# Interface edits in a minibinder against a DUF4186 domain-containing protein

The target was a DUF4186 domain-containing protein.

Target sequence: MTKDEWYKQLFERLDNSKFRSSFHLKQKDIDYINEKGLDTIRQHAKEFIAKREAPAYIANDGKQTPMRGHPVFIAQHATATCCRDCIRKWHKMQPGKELSQVQQEYLVDVIMTWIQKEMERN

Starting minibinder: NIEEAFAVLSGYSDEEENRFFTRAYKLADALVDAIFEGEDTSEIREAVKKLSPDERKPFIAMYIILYADELNQ

Predicted structure:
């Protein structure tokens, strides 16, 4: 399965979830992204994933991703990249092990793909 | 209190999440927005009264989390 086919299937599954498809960027999130630029937002996503999701053990899984404050946090809830249990269910990554660099880059790519789709909605 | 809110949300299955979280999230999010922007909340509060018991519990949990997250900005 190609990367494009995988992303298409993933985003179709997310669109079919009433809960995951209910998350959207607000104007203040869009303004922040436009102010900082997508490259900076991607760097923030890399840092959040490395610090808050990659460790093999996370106390109170789910608490590490706020529901407000940064556009990446919104994207994480929309793409089910917000906790290790969601990452297991939606992205097929084992809990109890530190995420590899490749796994981290995949999660960042999913987050940034969702953000770009939201920005294109105008 | 915030710890209890996360514990409540973690107890739901994927199916329950889809059935009960969508309206709960939309209303909790709108209510926090209206409160912090100083807007009228009467219509949102009326919609909250119409939530089923199964939706109200996750609504309360999400409201607590969203309110705390807004304060921490």
């Amino acid at each position: 399965m190609t990367k494009d086919e995988w992303y298409k299937q993933l985003f179709e599954r997310l669109d079919n979830s009433k809960f995951r498809s209910s998350f959207h960027l607000k104007q203040k999130d869009i303004d922040y992204i436009n102010e900082k630029g997508l490259d900076t937002i991607r760097q923030h996503a890399k840092e959040f994933i490395a610090k808050r999701e990659a460790p093999a053990y996370i106390a109170n899984d789910g608490k590490q991703t706020p529901m407000r404050g940064h556009p990446v946090f919104i994207a994480q809830h929309a793409t089910a990249t917000c906790c290790r249990d969601c990452i297991r269910k939606w992205h097929k990554m084992q809990p109890g092990k530190e995420l590899s660099q490749v796994q981290q880059e995949y999660l960042v790519d999913v987050i940034m793909t969702w953000i770009q789709k939201e920005m294109e909605r105008n | 209190n915030i710890e209890e809110a996360f514990a409540v949300l973690s107890g739901y299955s994927d199916e329950e999440e889809n059935r009960f979280f969508t309206r709960a999230y939309k209303l909790a999010d709108a209510l926090v927005d209206a409160i912090f922007e100083g807007e009228d909340t009467s219509e949102i509060r009326e919609a909250v009264k119409k939530l089923s018991p199964d939706e109200r519990k996750p609504f309360i949990a999400m409201y607590i989390i969203l309110y705390a997250d807004e304060l921490n900005q």

All structures and outcomes here were computed predictions, and none was confirmed by experiment.

## E17P and T22S

The starting design served as the parent sequence for two edits in helix 2. Binder Glu17 had contacted target Phe19 and formed a salt bridge with target Arg20, while binder Thr22 had touched target Lys18 and hydrogen-bonded to the Phe19 backbone. Incorporating E17P and T22S was predicted to reduce affinity sharply, and both were discarded. No reliable binding arrangement emerged. Proline may have distorted the helix and serine may have packed less well, but their effects could not be separated.

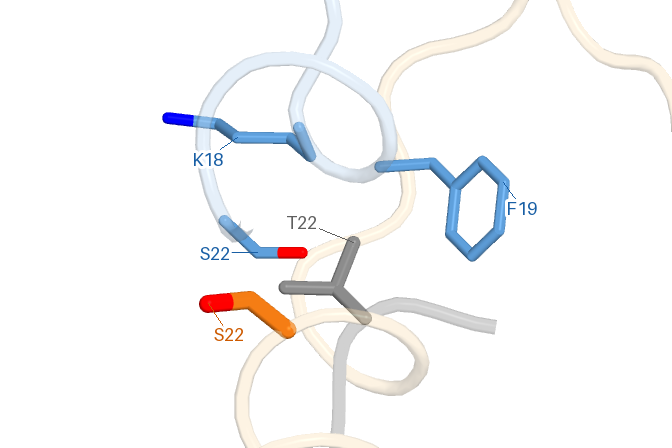
T22S near target Lys18, Phe19 and Ser22, with the old side chain gray, the new one orange and target residues blue. Only one of the repeated predictions is pictured each time, with dashes for its possible hydrogen bonds; the text follows the consensus of the predictions, so the two can differ.

## Y25W

Binder Tyr25, in helix 2, had rested against target Phe19, Ser22, Phe23 and Met67. With Y25W, predicted affinity was greatly diminished versus the parent sequence, so tyrosine stayed. The variant could not be placed with confidence, perhaps because the larger indole did not fit the space occupied by the phenol ring.

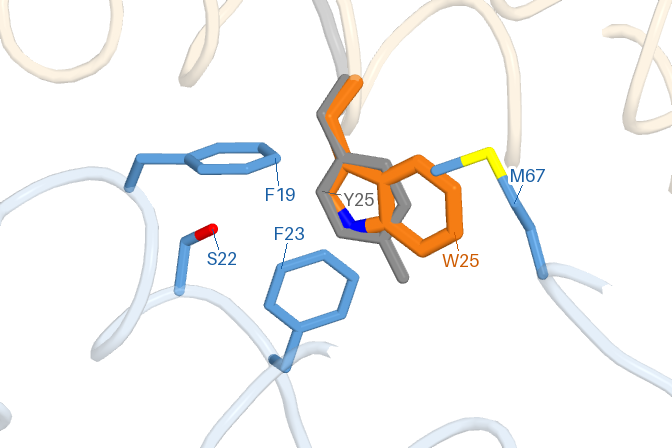
Y25W with target Phe19, Ser22, Phe23 and Met67.

## D69I

Binder Asp69, in helix 4, had contacted target Pro66 and Arg68 and hydrogen-bonded to the backbone of target Met67. The D69I variant was predicted to perform far worse than the parent sequence and was dropped. Its position on the target was uncertain. Isoleucine's side chain cannot hydrogen-bond, which probably deprived the target backbone of a partner.

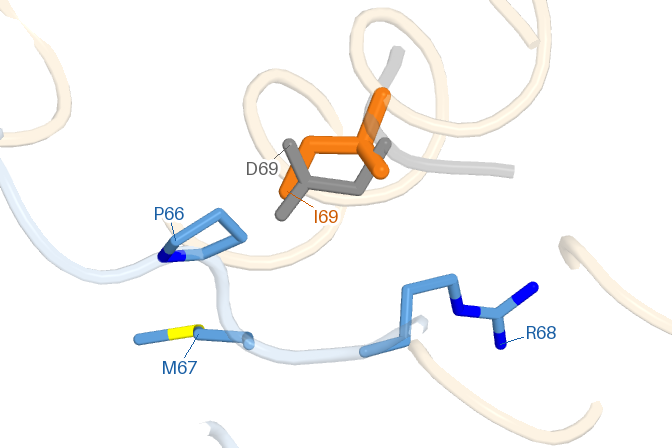
D69I with target Pro66, Met67 and Arg68.

## D29Y and E70H

Binder Asp29, in helix 2, had formed salt bridges with target Lys26 and Arg68, and binder Glu70, in helix 4, with target Lys28 and Arg68. Together, D29Y and E70H were a large loss for predicted binding, and neither was kept. No dependable complex was obtained. Removing two acids plausibly weakened attraction to this basic patch.

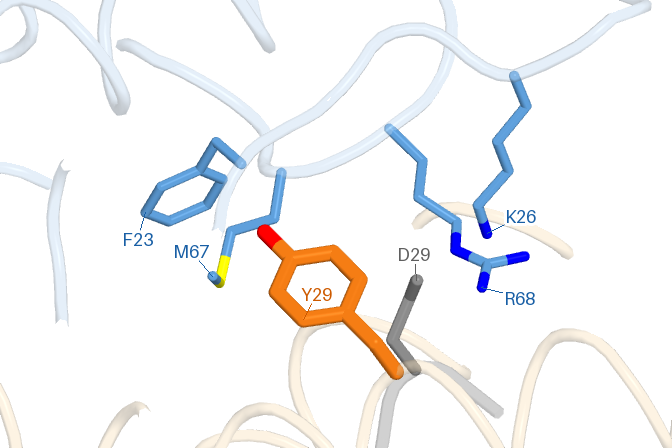
D29Y, laid onto the parent sequence's pose, with target Phe23, Lys26, Met67 and Arg68.

## N18Y

Binder Asn18, in helix 2, had hydrogen-bonded to target Ser17. Modelled binding under N18Y was severely impaired, and the parent sequence stood. The new contacts could not be assigned reliably, but a bulky ring seemed unlikely to reproduce the geometry of a short amide.

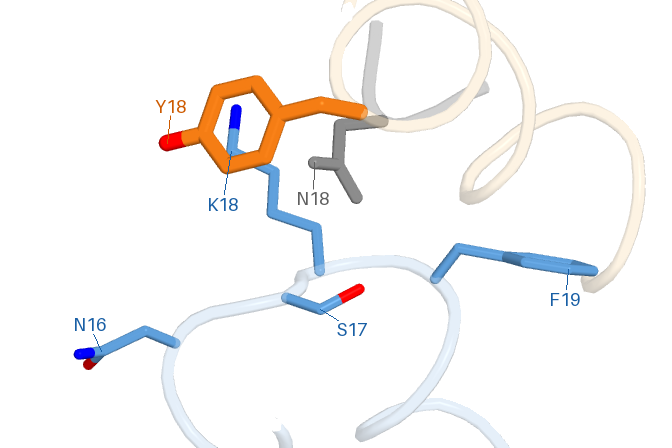
N18Y with target Asn16, Ser17, Lys18 and Phe19.

## F6Q and D14Y

Binder Phe6, in helix 1, had lain against target Gly62 and Lys63, and binder Asp14, in helix 2, had formed a salt bridge with target Lys89. Here F6Q and D14Y raised predicted binding, and both entered the parent sequence. Gln6 still touched target Lys63, while Tyr14 exchanged the salt bridge for contact with target Trp90. Aromatic packing may have helped, although this variant alone could not assign credit to either edit.

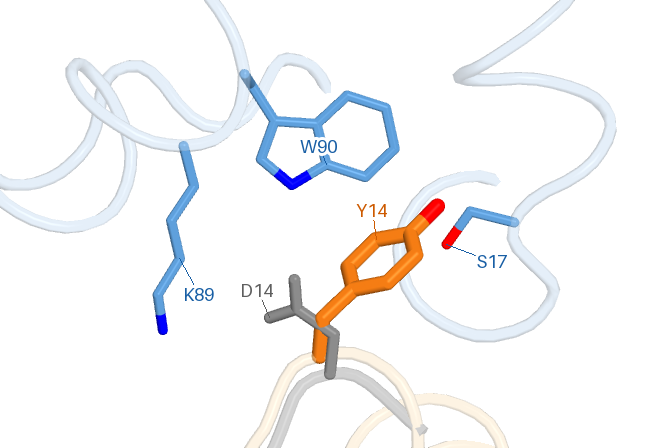
D14Y with target Ser17, Lys89 and Trp90.

## T22Y and Q73N

Binder Thr22 had engaged target Lys18 and the Phe19 backbone. The binder's terminal Gln73 had touched target Gly69 and, in this parent sequence, hydrogen-bonded to target Lys28. Incorporating T22Y and Q73N was predicted to reduce affinity greatly, so both were rejected.

Tyr22 contacted target Lys18 and Ser22, and Asn73 still reached Gly69, but both positions lost their hydrogen bonds. Binder Asn18 also lost one to the target's Phe19 backbone. The new packing apparently could not replace these polar contacts.

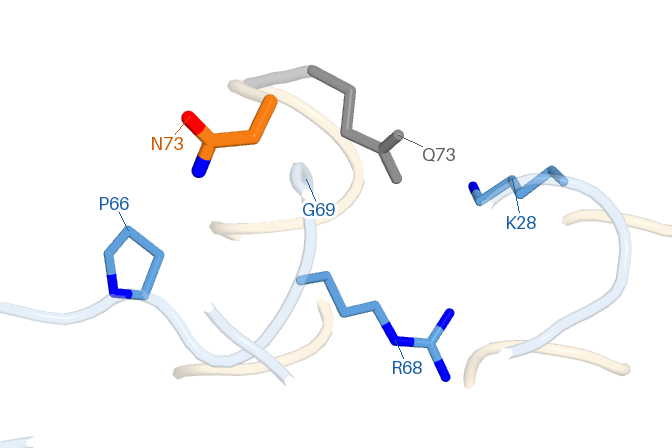
Q73N with target Lys28, Pro66, Arg68 and Gly69.

## K26R and D29T

In helix 2, the binder's own Lys26 had touched target Ser22, while binder Asp29 had paired with target Lys26 and Arg68. With K26R and D29T, predicted affinity fell far below that of the parent sequence, which was retained. The variant had no trustworthy placement. A second setback involving Asp29 suggested that its charge mattered, though neither variant changed it alone.

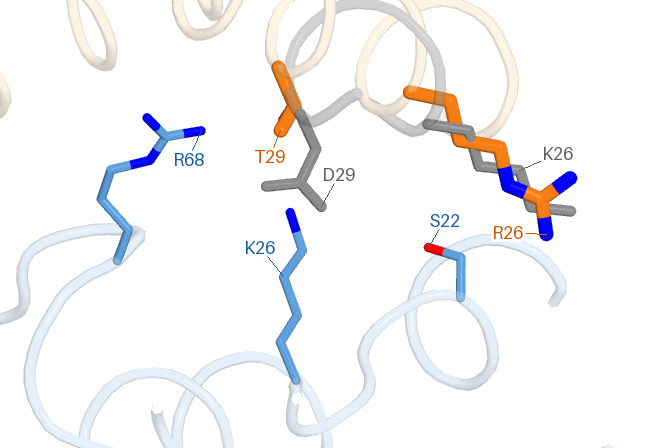
D29T and K26R with target Ser22, Lys26 and Arg68.

## Y12R and D69S

Binder Tyr12, in a loop, had only grazed target Lys89, whereas binder Asp69 had engaged the target loop from Pro66 to Arg68. The variant carrying Y12R and D69S performed far worse than the parent sequence in the prediction and was set aside.

Arg12 reached target Phe19 but lay near the like charge of target Arg20. Ser69 lost the backbone hydrogen bond and made only marginal contact with Arg68. Elsewhere, binder Thr22 gained packing against Phe19, and binder Gln73 lost its contacts. Both charge repulsion and a looser hold on the loop could have contributed.

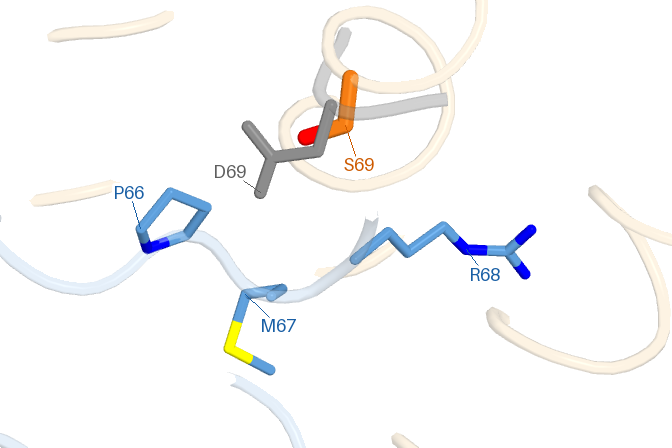
D69S with target Pro66, Met67 and Arg68.

## M62F

Binder Met62, in helix 4, had contacted target Phe19. M62F was a gain for predicted binding and joined the parent sequence. Phe62 touched both Phe19 and Met67 of the target, and binder Tyr14 gained contact with target Ser17. The broad, rigid ring probably filled the space between the two hydrophobic target residues better than methionine had.

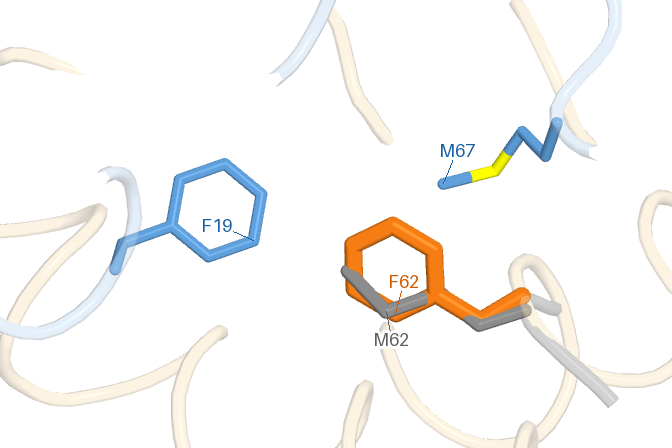
M62F with target Phe19 and Met67.

## Q6F

Q6F restored the starting residue where binder Gln6 had touched target Lys63. Predicted binding under this edit was essentially preserved, and the parent sequence kept glutamine. Phe6 now contacted target Gln64, while binder Tyr25 lost contact with target Met67. The tolerance of either residue suggested that D14Y had supplied most of the earlier paired gain.

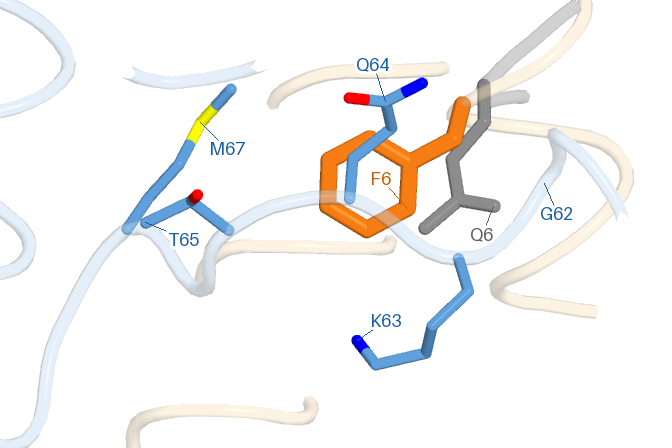
Q6F with target Gly62, Lys63, Gln64, Thr65 and Met67.

## F62V

Binder Phe62 had spanned target Phe19 and Met67. Here F62V lowered predicted binding steeply, so phenylalanine remained. No well-defined binding mode was found. Valine was probably too short to reach this surface, consistent with a ranking of phenylalanine first, methionine next and valine last.

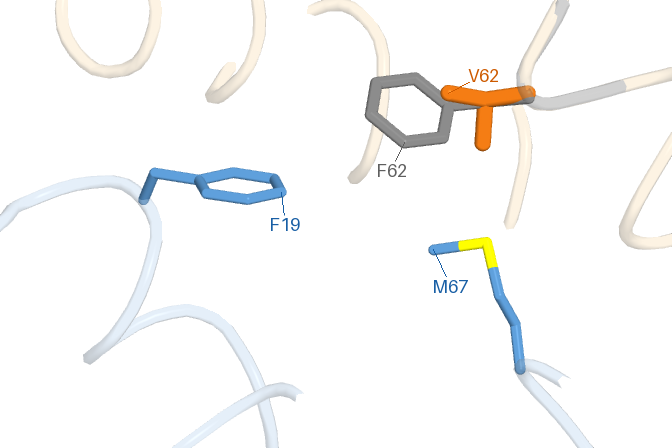
F62V with target Phe19 and Met67.

## N18R

In this parent sequence, binder Asn18 had nestled against target Ser17 and Lys18, hydrogen-bonding to Ser17 and to the backbone of Lys18 and Phe19. Incorporating N18R was predicted to reduce affinity, and the edit was not kept. Arg18 made no consistent target contact. Binder Tyr12 also lost a backbone hydrogen bond to target Lys89, and binder Tyr14 no longer touched Ser17. Arginine was probably too long to recreate the compact network.

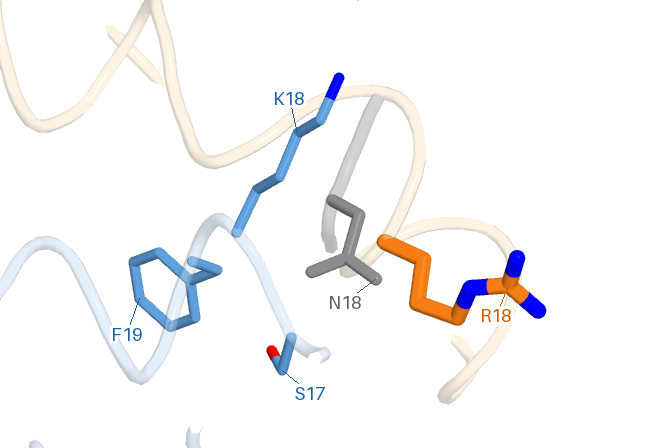
N18R with target Ser17, Lys18 and Phe19.

## V32K

Binder Val32, in helix 2, had leaned against target Arg68. With V32K, predicted affinity was greatly diminished versus the parent sequence, and valine stayed. The modelled complex was too uncertain to interpret, but a positive charge beside Arg68 would be expected to repel it.

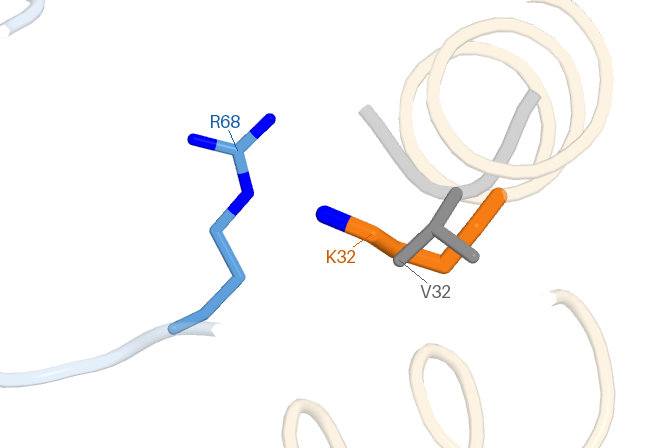
V32K with target Arg68.

## N18Y alongside F6Q, D14Y and M62F

Tyrosine again replaced binder Asn18, which now held hydrogen bonds to target Ser17, Lys18 and Phe19. This variant was predicted to perform far worse than the parent sequence and was discarded. Tyr18 touched only Lys18 and made none of those bonds, the likely cause of the decline. Binder Tyr14 gained contact with target Lys89 and a hydrogen bond to target Trp90 but left Ser17. Binder Tyr12 lost its bond to Lys89, and binder Glu70 its salt bridge with target Lys28.

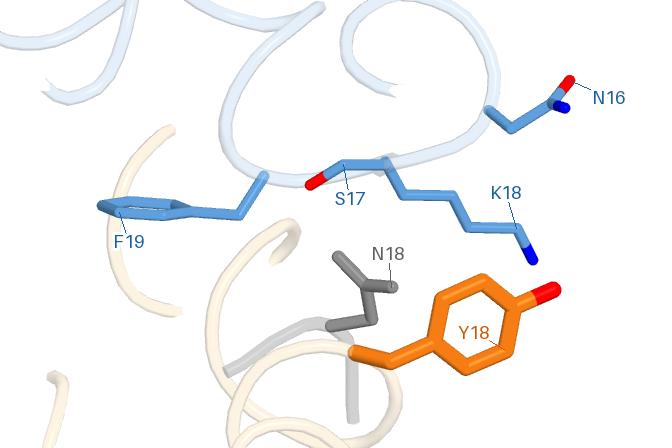
N18Y with target Asn16, Ser17, Lys18 and Phe19.

## T22V

Binder Thr22 had touched target Lys18 and hydrogen-bonded to the backbone of target Phe19. T22V was roughly neutral for predicted binding, and threonine was retained. Val22 lay against both target residues without the hydrogen bond. Binder Tyr12 lost its bond to target Lys89, binder Glu17 its salt bridge with target Arg20, and binder Lys26 its contact with target Ser22. Valine closely matches threonine in shape, and its added packing may have offset these losses.

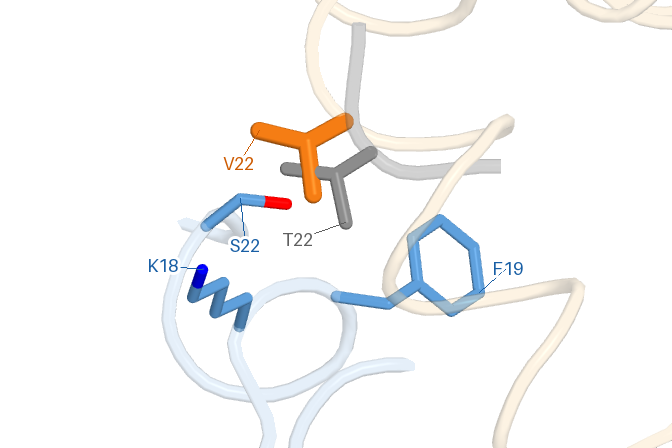
T22V with target Lys18, Phe19 and Ser22.

## E70Y

Binder Glu70 had formed salt bridges with target Lys28 and Arg68. Modelled binding under E70Y was badly impaired, leaving the parent sequence unchanged. Tyr70 still touched Arg68 but could not pair with either charge, which probably explained much of the loss. Binder Gln6 and Thr22 gained hydrogen bonds to the target backbone, but binder Tyr14, Glu17 and Asn18 gave up interactions around target Ser17 and Phe19.

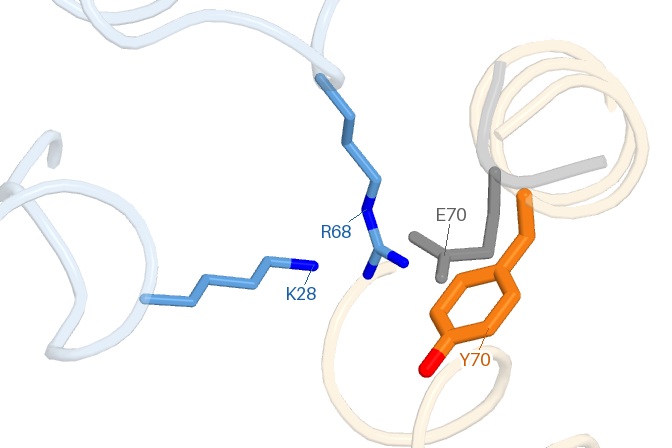
E70Y with target Lys28 and Arg68.

## Y14E

Binder Tyr14 had rested against target Ser17 and Trp90. Here Y14E raised predicted binding and became part of the parent sequence. Glu14 kept contact with Trp90 and formed a salt bridge with target Arg13, although binder Tyr12 lost its bond to target Lys89. Glutamate appeared to combine the charge of the original aspartate with enough length to reach Trp90, as tyrosine had.

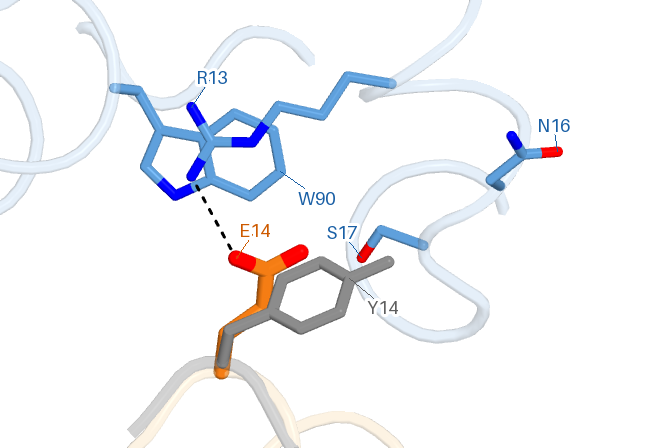
Y14E with target Arg13, Asn16, Ser17 and Trp90.

## Q6S and D33Y

Binder Gln6 had touched target Lys63, and binder Asp33, in helix 2, had formed salt bridges with target Lys26 and Arg68. Incorporating Q6S and D33Y was predicted to reduce affinity sharply, and neither was adopted. The binder's placement was unresolved. Loss of another acid facing the basic patch was a plausible cause, but a cost from the shorter Ser6 could not be excluded.

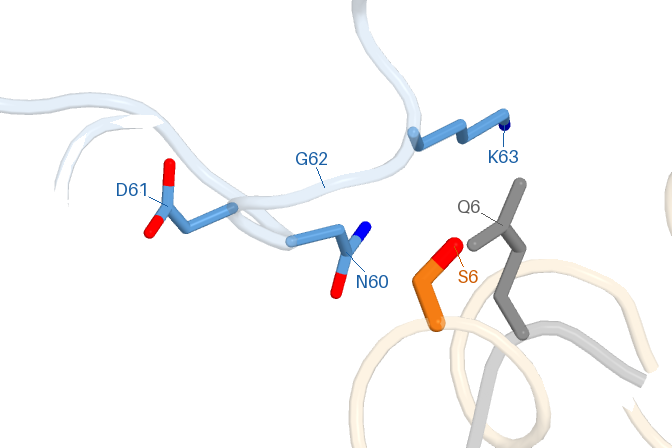
Q6S with target Asn60, Asp61, Gly62 and Lys63.

## The design with F6Q, D14E and M62F

The best design of the series differed from the start by F6Q, D14E and M62F. It ranked far above the starting design, and its interface was predicted with confidence.

Final sequence: NIEEAQAVLSGYSEEEENRFFTRAYKLADALVDAIFEGEDTSEIREAVKKLSPDERKPFIAFYIILYADELNQ

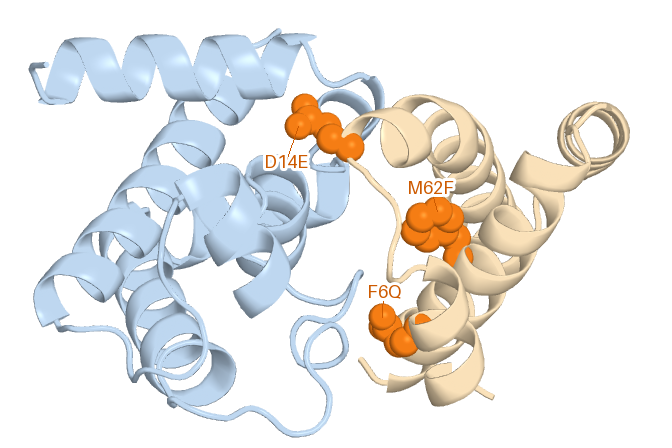
The whole final complex, with the target pale blue, the binder pale orange and side chains that differ from the start as orange spheres.

## What the predictions favored

The predictions favored hydrophobic cover for target Phe19 and Met67, supplied by binder Phe21, Tyr25, Phe62, Ile65 and Leu66. Fit appeared to matter more than bulk alone: phenylalanine was the best residue tried at position 62, whereas valine there and tryptophan at position 25 fared poorly.

The basic patch of target Lys26, Lys28 and Arg68 was best matched by acids at binder positions 29, 33, 69 and 70, with uncharged valine at 32. Single edits supported Val32, Asp69 and Glu70, while the evidence for Asp29 and Asp33 came only from paired edits.

Along target Ser17 to Phe19, the predictions preferred a short hydrogen-bonding asparagine at binder position 18 and a small branched residue, threonine or valine, at 22. Glutamate served best at binder position 14, where it reached target Arg13 and Trp90, and position 6 accepted glutamine or phenylalanine. The changes to avoid, on this computed evidence, were large side chains at position 18, loss of the acids facing the basic patch, positive charges beside target arginines and, probably, proline within helix 2.